# Shaping a nanobody against a Clostridium HugZ family protein

The target was a HugZ family protein from Clostridium, possibly a single domain of it, and the binder was a 122-residue nanobody.

Target sequence: MENLIKNNKTLIISSLDKENNAKISYSPFVYMNNKLYIYISKVAEHYNNILNNGNISVMIIEDEKDAKVTFARNRVSFTGKATRIEDDEEIFSEFSKKQGENIMNMLRKMDFNIFEIVIEKGRYVEGFGKAFDIRNENNELILEHVKLDKNHSN

Starting nanobody: QVQLVESGGGLVQAGASLRLSCAASGSVFRVKNALFGWYRQAPGKQRELVAAITNKRGDTNYADSVKGRFTISRDRAKNMVYLQMNSLKPEDTAVYYCNFLEITRGGFPDSWGQGTQVTVSS

Predicted structure:
């Protein structure tokens, strides 16, 4: 899981619009202190979606070109609660390390806000046939191996 | 999709100046939530952001390696973005690319030019 998070600069977001239609988007992200942080423009549709309904899902998935088996790409999904927060220099330092200092300095001069995602649960799939359920206990993520039935591959 | 064409590259001696130009198609300066960037890529290295300018306020940012030597500017009437490069060094040798990045309701679409070669000889 940690390598998948480290090697990806953006995550995919599922959010609901005001009519409860599912919407897909993506954002630069950082992972720190067992939480996710995303950096969202005020003009983007997902900004208002997430602000109005912070119950979202996210996915981090390896690039298709890097996968040994395209239908079994390494991936993690999280369900969580997203909340807009004030600017925070420690979080921006992590964004700068991950995304690049110059580009982050430019984005900070535009209409962007940080959203904090408190993870509620998730699922991690590593390699061929390894799956883990993720739960949050007191801001600690616990991975539990999913017992797969014989003759089933997911 | 915005099309970008760079020009003004060439072979120069160390200490010389060059001005790169980026001609953009369409009404690029009407897009308030956007920025132009100059990137460069030397052989065997990753593409790096050198200078950027926002459409809305004209705020600029520079890589430390070029601060005080390079200046990004724009001409809205001619639909152009420029990179003035002064006091060129051999380490500035690279292909230089113009990038236009939009911040839209649906994502961060960008457009790239084909690039222009800058070679600085010692």
């Amino acid at each position: 899981m940690e390598n998948l998070i480290k090697n990806n600069k953006t995550l995919i977001i599922s959010s609901l619009d005001k009519e409860n239609n599912a919407k897909i988007s993506y954002s630069p992200f950082v992972y720190m202190n067992n939480k996710l942080y995303i950096y969202i423009s005020k003009v983007a549709e997902h900004y208002n979606n997430i602000l109005n309904n912070g119950n979202i899902s996210v996915m981090i998935i390896e690039d298709e070109k890097d996968a040994k088996v395209t239908f079994a790409r390494n991936r993690v999904s999280f369900t969580g609660k997203a909340t807009r927060i004030e600017d925070d220099e420690e979080i921006f330092s992590e964004f700068s390390k991950k995304q690049g200092e110059n580009i982050m300095n430019m984005l900070r001069k535009m209409d962007f806000n940080i959203f904090e995602i408190v993870i509620e649960k998730g699922r991690y799939v590593e390699g061929f046939g390894k799956a883990f359920d993720i739960r949050n206990e007191n801001n600690e993520l616990i991975l539990e191996h999913v017992k797969l039935d014989k003759n089933h591959s997911n | 999709q915005v099309q970008l064409v760079e020009s003004g590259g060439g072979l120069v001696q160390a200490g010389a100046s060059l001005r790169l130009s980026c001609a953009a198609s369409g009404s690029v300066f009407r897009v308030k939530n956007a920025l132009f960037g100059w990137y460069r890529q030397a052989p065997g290295k990753q593409r790096e952001l050198v200078a950027a300018i926002t459409n809305k306020r004209g705020d600029t940012n520079y890589a430390d390696s070029v601060k005080g030597r390079f200046t990004i500017s724009r001409d809205r009437a001619k639909n152009m973005v420029y990179l003035q490069m002064n006091s060129l060094k051999p380490e500035d040798t690279a292909v230089y690319y113009c990038n236009f990045l939009e911040i839209t309701r649906g994502g961060f679409p960008d457009s790239w030019g084909q690039g222009t070669q800058v070679t600085v000889s010692s």

The target's site combined a helical stretch from E101 to K109, the adjoining M110, D111 and F112, and a second segment containing S41, V43, A44 and E45. Numbering is sequential along each chain, with no antibody scheme applied.

All structures here were computed, and every verdict reflects a predicted interface score, not a measured affinity. Each round tested swaps on the working design, the best one up to that point.

## 1. L35->F

The CDR1 swap L35->F scored above the starting nanobody and was carried forward. The start had no reliable modelled pose, whereas F35 lay against the target's I103, M106 and M110. A broad aromatic ring probably covered this hydrophobic patch better than leucine could.

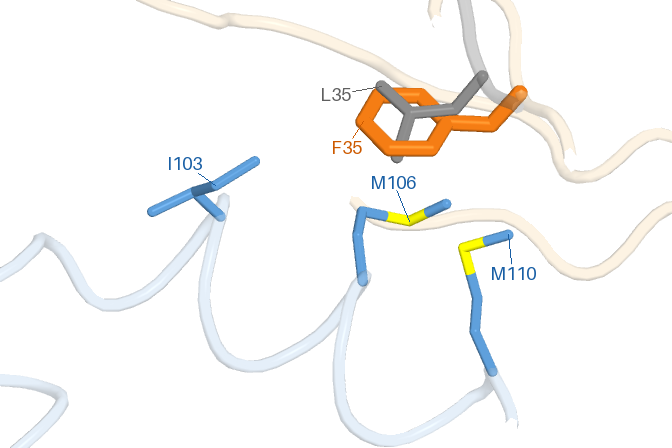
L35->F beside target I103, M106 and M110, with the old side chain gray, the new one orange and target residues blue. Only one of the repeated predictions is pictured each time, with dashes for its possible hydrogen bonds; a bond that most other predictions lack is treated as absent in the text.

## 2. N33->H/F35->E

The predicted effect of N33->H/F35->E, both in CDR1, was strongly negative. N33 had only grazed target V43, M110 and D111, while F35 had covered the hydrophobic patch. The variant could not be placed with confidence. Putting a carboxylate against nonpolar side chains is a plausible cause, though the histidine may have contributed.

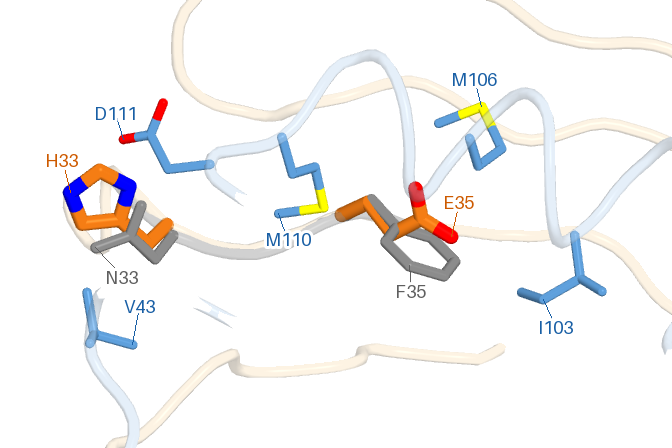
N33->H/F35->E laid onto the earlier pose, with target V43, I103, M106, M110 and D111.

## 3. P109->V

P109->V in CDR3 scored far above the working design and replaced it. Neither proline nor valine kept steady contact with the target. However, the neighboring binder residue F108 gained packing against target L107, while binder T60 lost a backbone hydrogen bond to target K109. Removing proline's backbone constraint may have let the loop position F108 better.

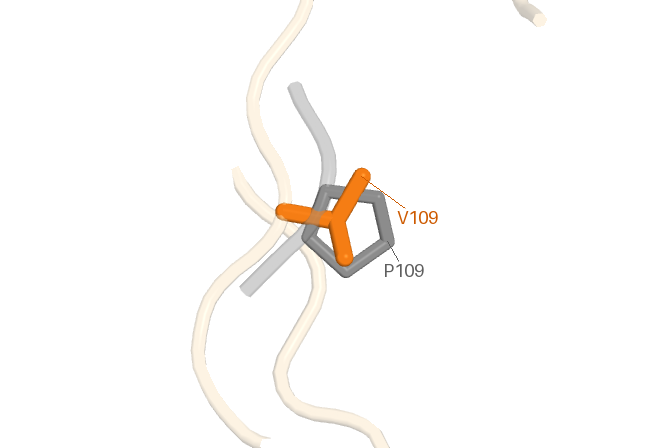
P109->V, with no target residue near enough to draw.

## 4. F108->Q

The CDR3 swap F108->Q had a negative predicted effect. Phenylalanine had rested on target L107 and F112, but glutamine merely brushed target Y26. The binder's I103 also lost its packing on target M110. A polar amide seemed a poor substitute for a ring that both covered nonpolar surface and perhaps steadied the loop.

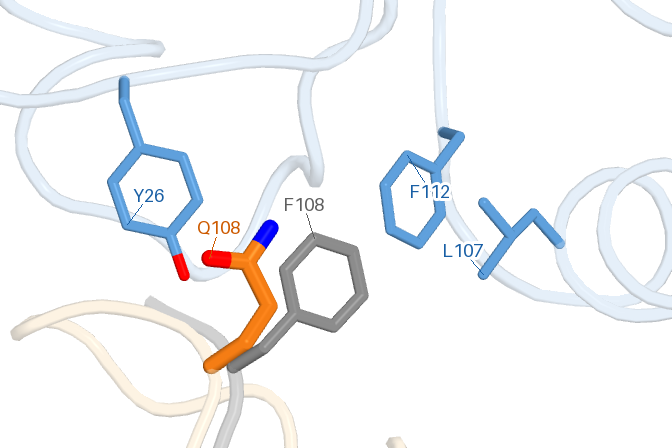
F108->Q with target Y26, L107 and F112.

## 5. N33->T/D110->G

N33->T/D110->G scored below the working design. In CDR1, threonine leaned on target V43 just as asparagine had, and binder position 110 in CDR3 made no lasting contact in either form. The contacts did not explain the drop, and neither swap could be singled out.

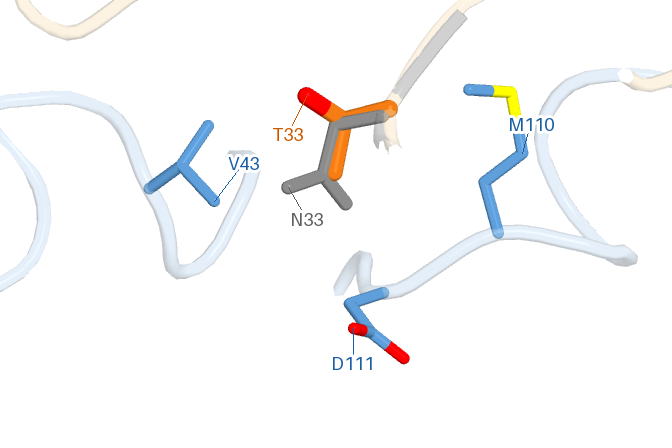
N33->T with target V43, M110 and D111.

## 6. T54->W/I103->A

For T54->W/I103->A, the predicted effect was large and negative, and no dependable pose remained. T54 in CDR2 had lightly touched target M106, K109 and M110, while the binder's I103 in CDR3 had nestled against target V43, M110 and F112. Alanine could have left a hydrophobic gap, tryptophan could have crowded the helix, or both.

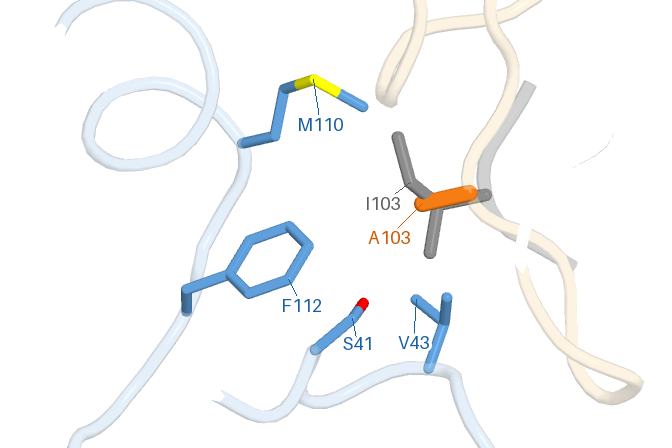
I103->A with target S41, V43, M110 and F112.

## 7. I53->F

I53->F in CDR2 scored about level with the working design and was not kept. Both side chains only skimmed target M106, and binder F35 lost its packing on target M110. Extra hydrophobic bulk apparently offered little at a position so loosely engaged.

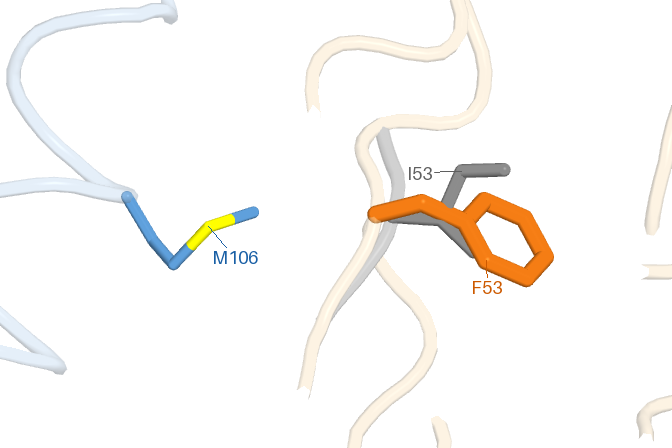
I53->F with target M106.

## 8. A52->Y

The CDR2 swap A52->Y scored far below the working design. Alanine had sat against target M106, and with tyrosine the model found no convincing pose. The methyl group probably occupied a space too tight for a large ring.

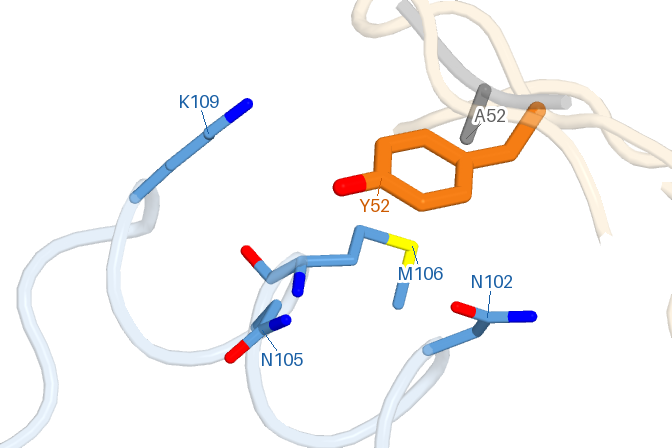
A52->Y with target N102, N105, M106 and K109.

## 9. R105->K

The predicted effect of R105->K in CDR3 was roughly neutral, so arginine stayed. Both residues formed a backbone-to-backbone hydrogen bond with target E45. That bond uses no side-chain atoms, and lysine also preserved a long, positively charged side chain.

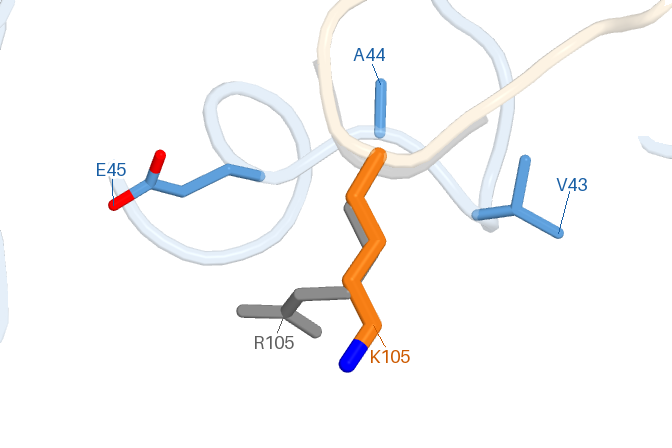
R105->K with target V43, A44 and E45.

## 10. I103->Y

I103->Y in the binder's CDR3 had a strongly negative predicted effect. Isoleucine had packed against target V43, M110 and F112. Tyrosine kept F112 but traded the others for target S41 and A44 and a hydrogen bond to target H46. Binder T60 also regained its backbone bond to target K109. The new contacts did not compensate, suggesting that a compact aliphatic group fitted this hydrophobic spot better.

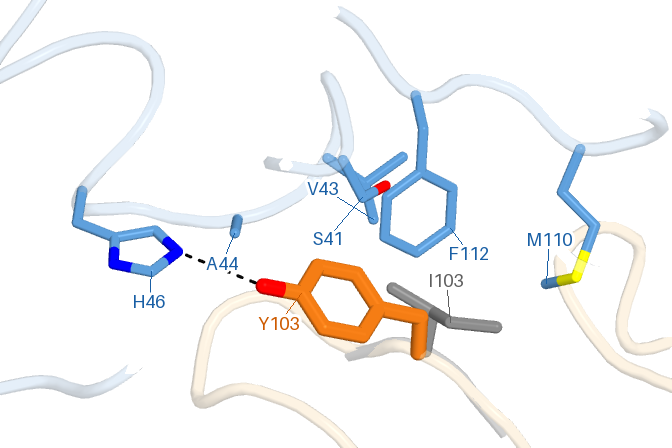
I103->Y with target S41, V43, A44, H46, M110 and F112.

## 11. N33->D/G106->D

N33->D/G106->D scored above the working design, and both swaps were carried forward. In CDR1, D33 retained asparagine's packing on target V43 but brought a negative charge close to target D111, which would normally be unfavorable. Binder position 106 in CDR3 had no steady contact before or after. The gain had no evident source in the contacts and could be credited only to the pair.

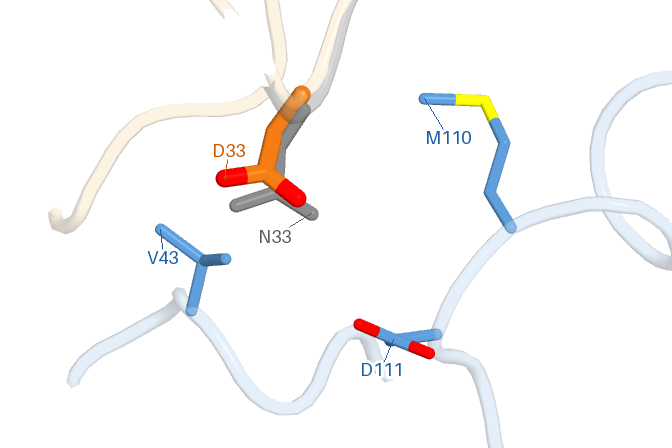
N33->D with target V43, M110 and D111.

## 12. R105->K

Repeated on the updated working design, R105->K again scored about the same and was not adopted. The backbone hydrogen bond to target E45 persisted, and the two basic residues still looked interchangeable.

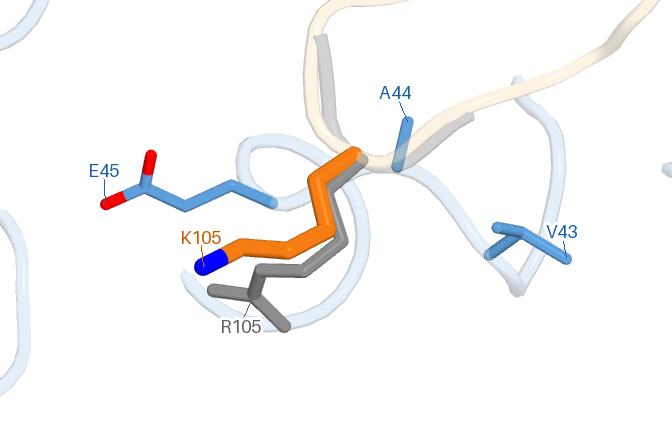
R105->K with target V43, A44 and E45.

## 13. R105->G

R105->G scored far below the working design. Glycine still made the backbone hydrogen bond to target E45, so the contacts alone did not account for the loss. Since lysine was tolerated, the position may have needed positive charge near that glutamate, or simply a side chain that limited the loop's flexibility.

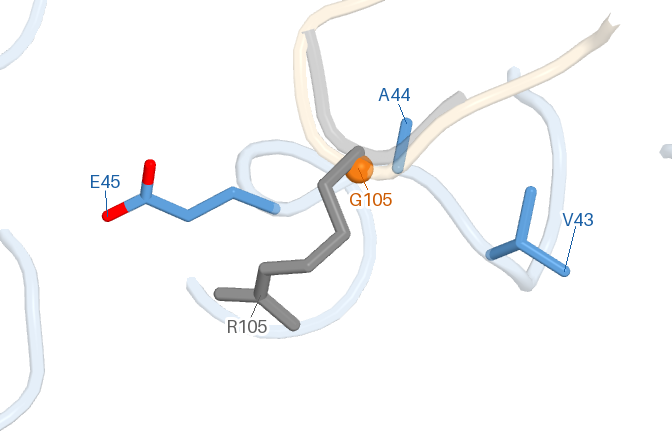
R105->G with target V43, A44 and E45.

## 14. F35->Y

The predicted effect of F35->Y was negative. Tyrosine kept phenylalanine's contacts with target I103 and M106 but lost M110. In CDR2, binder N61 lost its hydrogen bond to target N102 and its packing on target N105, while binder D59 and T60 gained contacts with target K109. The added hydroxyl may have suited the nonpolar patch poorly and shifted the nanobody along the helix.

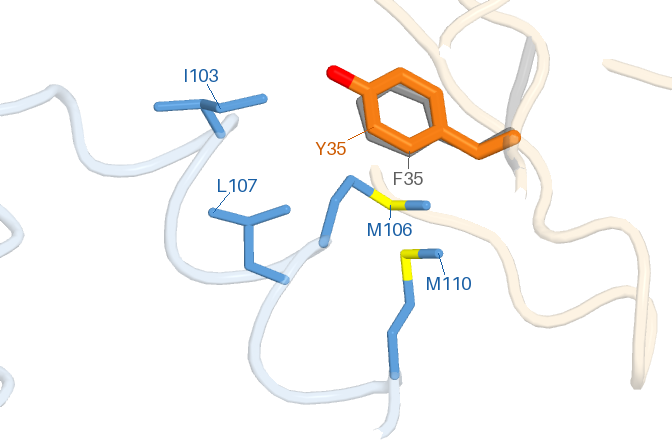
F35->Y with target I103, M106, L107 and M110.

## 15. T60->I

T60->I in CDR2 left the score essentially unchanged and was set aside. Either residue made only glancing contact with target K109, although binder D59 gained packing on that lysine. Isoleucine seemed to find little to bury at this edge of the interface.

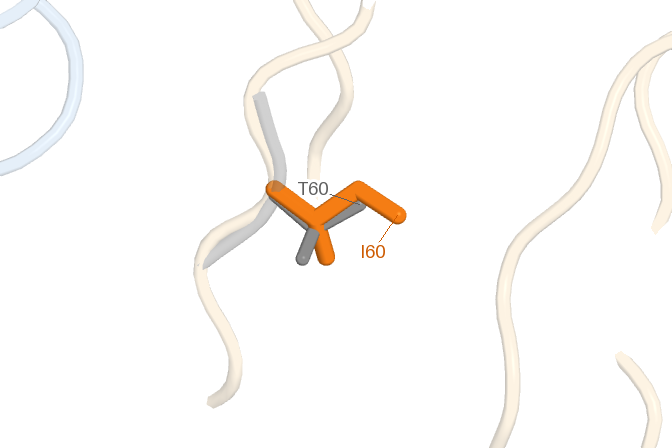
T60->I, with no target residue near enough to draw.

## 16. A52->Y

Tested on the newer working design, A52->Y again had a large negative predicted effect. This time there was a pose, in which tyrosine packed on target M106, as alanine had, and hydrogen-bonded to its backbone. But binder F35 and the framework residue L49 both lost their packing on target I103, and L49 lost its backbone hydrogen bond to target N102. The ring probably wedged the surfaces apart, disrupting its neighbors.

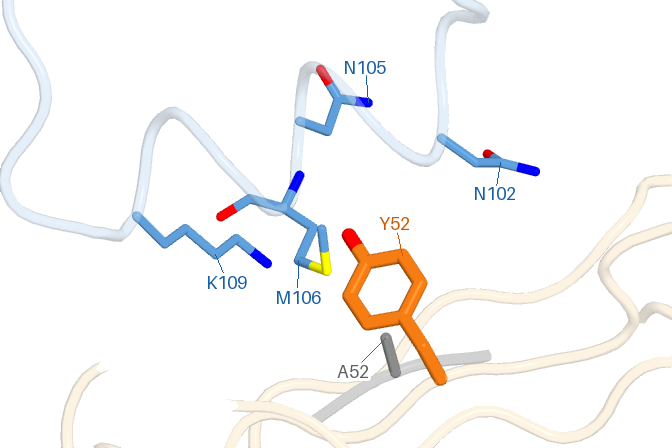
A52->Y with target N102, N105, M106 and K109.

## 17. K32->D

K32->D in CDR1 scored on a par with the working design and was not retained. Neither residue held a steady contact with the target, which probably explained why reversing the charge mattered so little. Binder F108 gained packing on target P28 without a clear benefit.

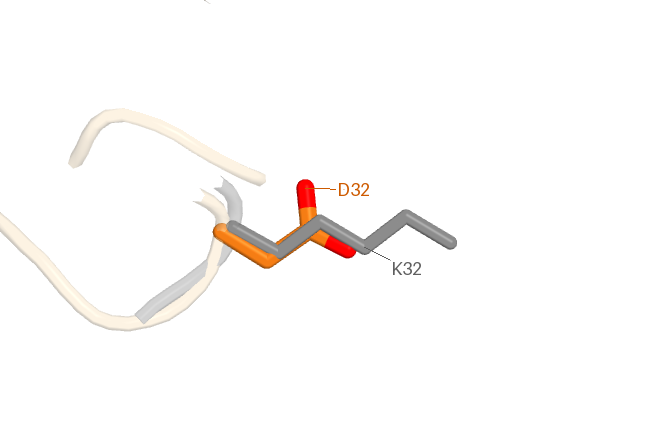
K32->D, with no target residue near enough to draw.

## The resulting design

The best design overall came from round 11 and carried N33->D/L35->F/G106->D/P109->V. It scored far above the start and had a confidently predicted interface.

Final nanobody: QVQLVESGGGLVQAGASLRLSCAASGSVFRVKDAFFGWYRQAPGKQRELVAAITNKRGDTNYADSVKGRFTISRDRAKNMVYLQMNSLKPEDTAVYYCNFLEITRDGFVDSWGQGTQVTVSS

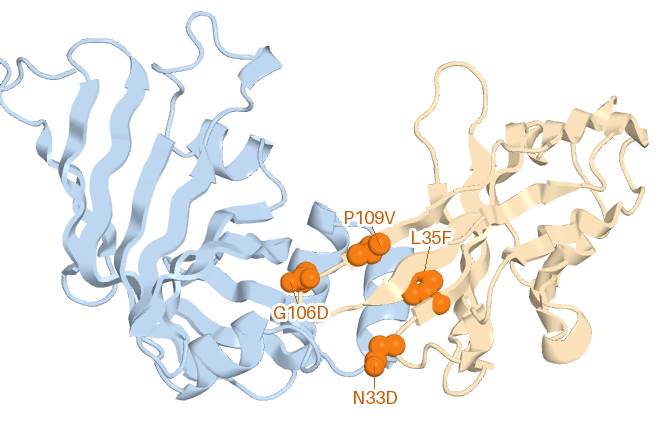
The whole final complex, with the target pale blue, the binder pale orange and side chains that differ from the start as orange spheres.

## What this target wants from a binder

The predictions favored close-fitting hydrophobic cover of the target's helix and the residues just beyond it. On the binder, that meant phenylalanine at 35 against target I103, M106 and M110, a compact isoleucine at 103 against target M110 and F112, and phenylalanine at 108 against target L107 and F112. Binder position 52, facing target M106, did best with the small alanine.

Hydrogen bonds framed this modelled core. The binder's L49 backbone engaged target N102, its N61 engaged target N102 and N105, and its backbone at 105 paired with target E45, where arginine and lysine served about equally. Away from direct contact, the predictions favored valine over proline at binder position 109, and favored aspartates at 33 and 106 when tested as a pair.

The predictions argued against tyrosine at binder positions 35, 52 and 103, glutamine at 108 and glycine at 105. Single swaps at the loosely engaged positions 32, 53 and 60 made little difference. Throughout, preserving the fit of the hydrophobic core appeared to matter more than adding a hydrogen bond beside it.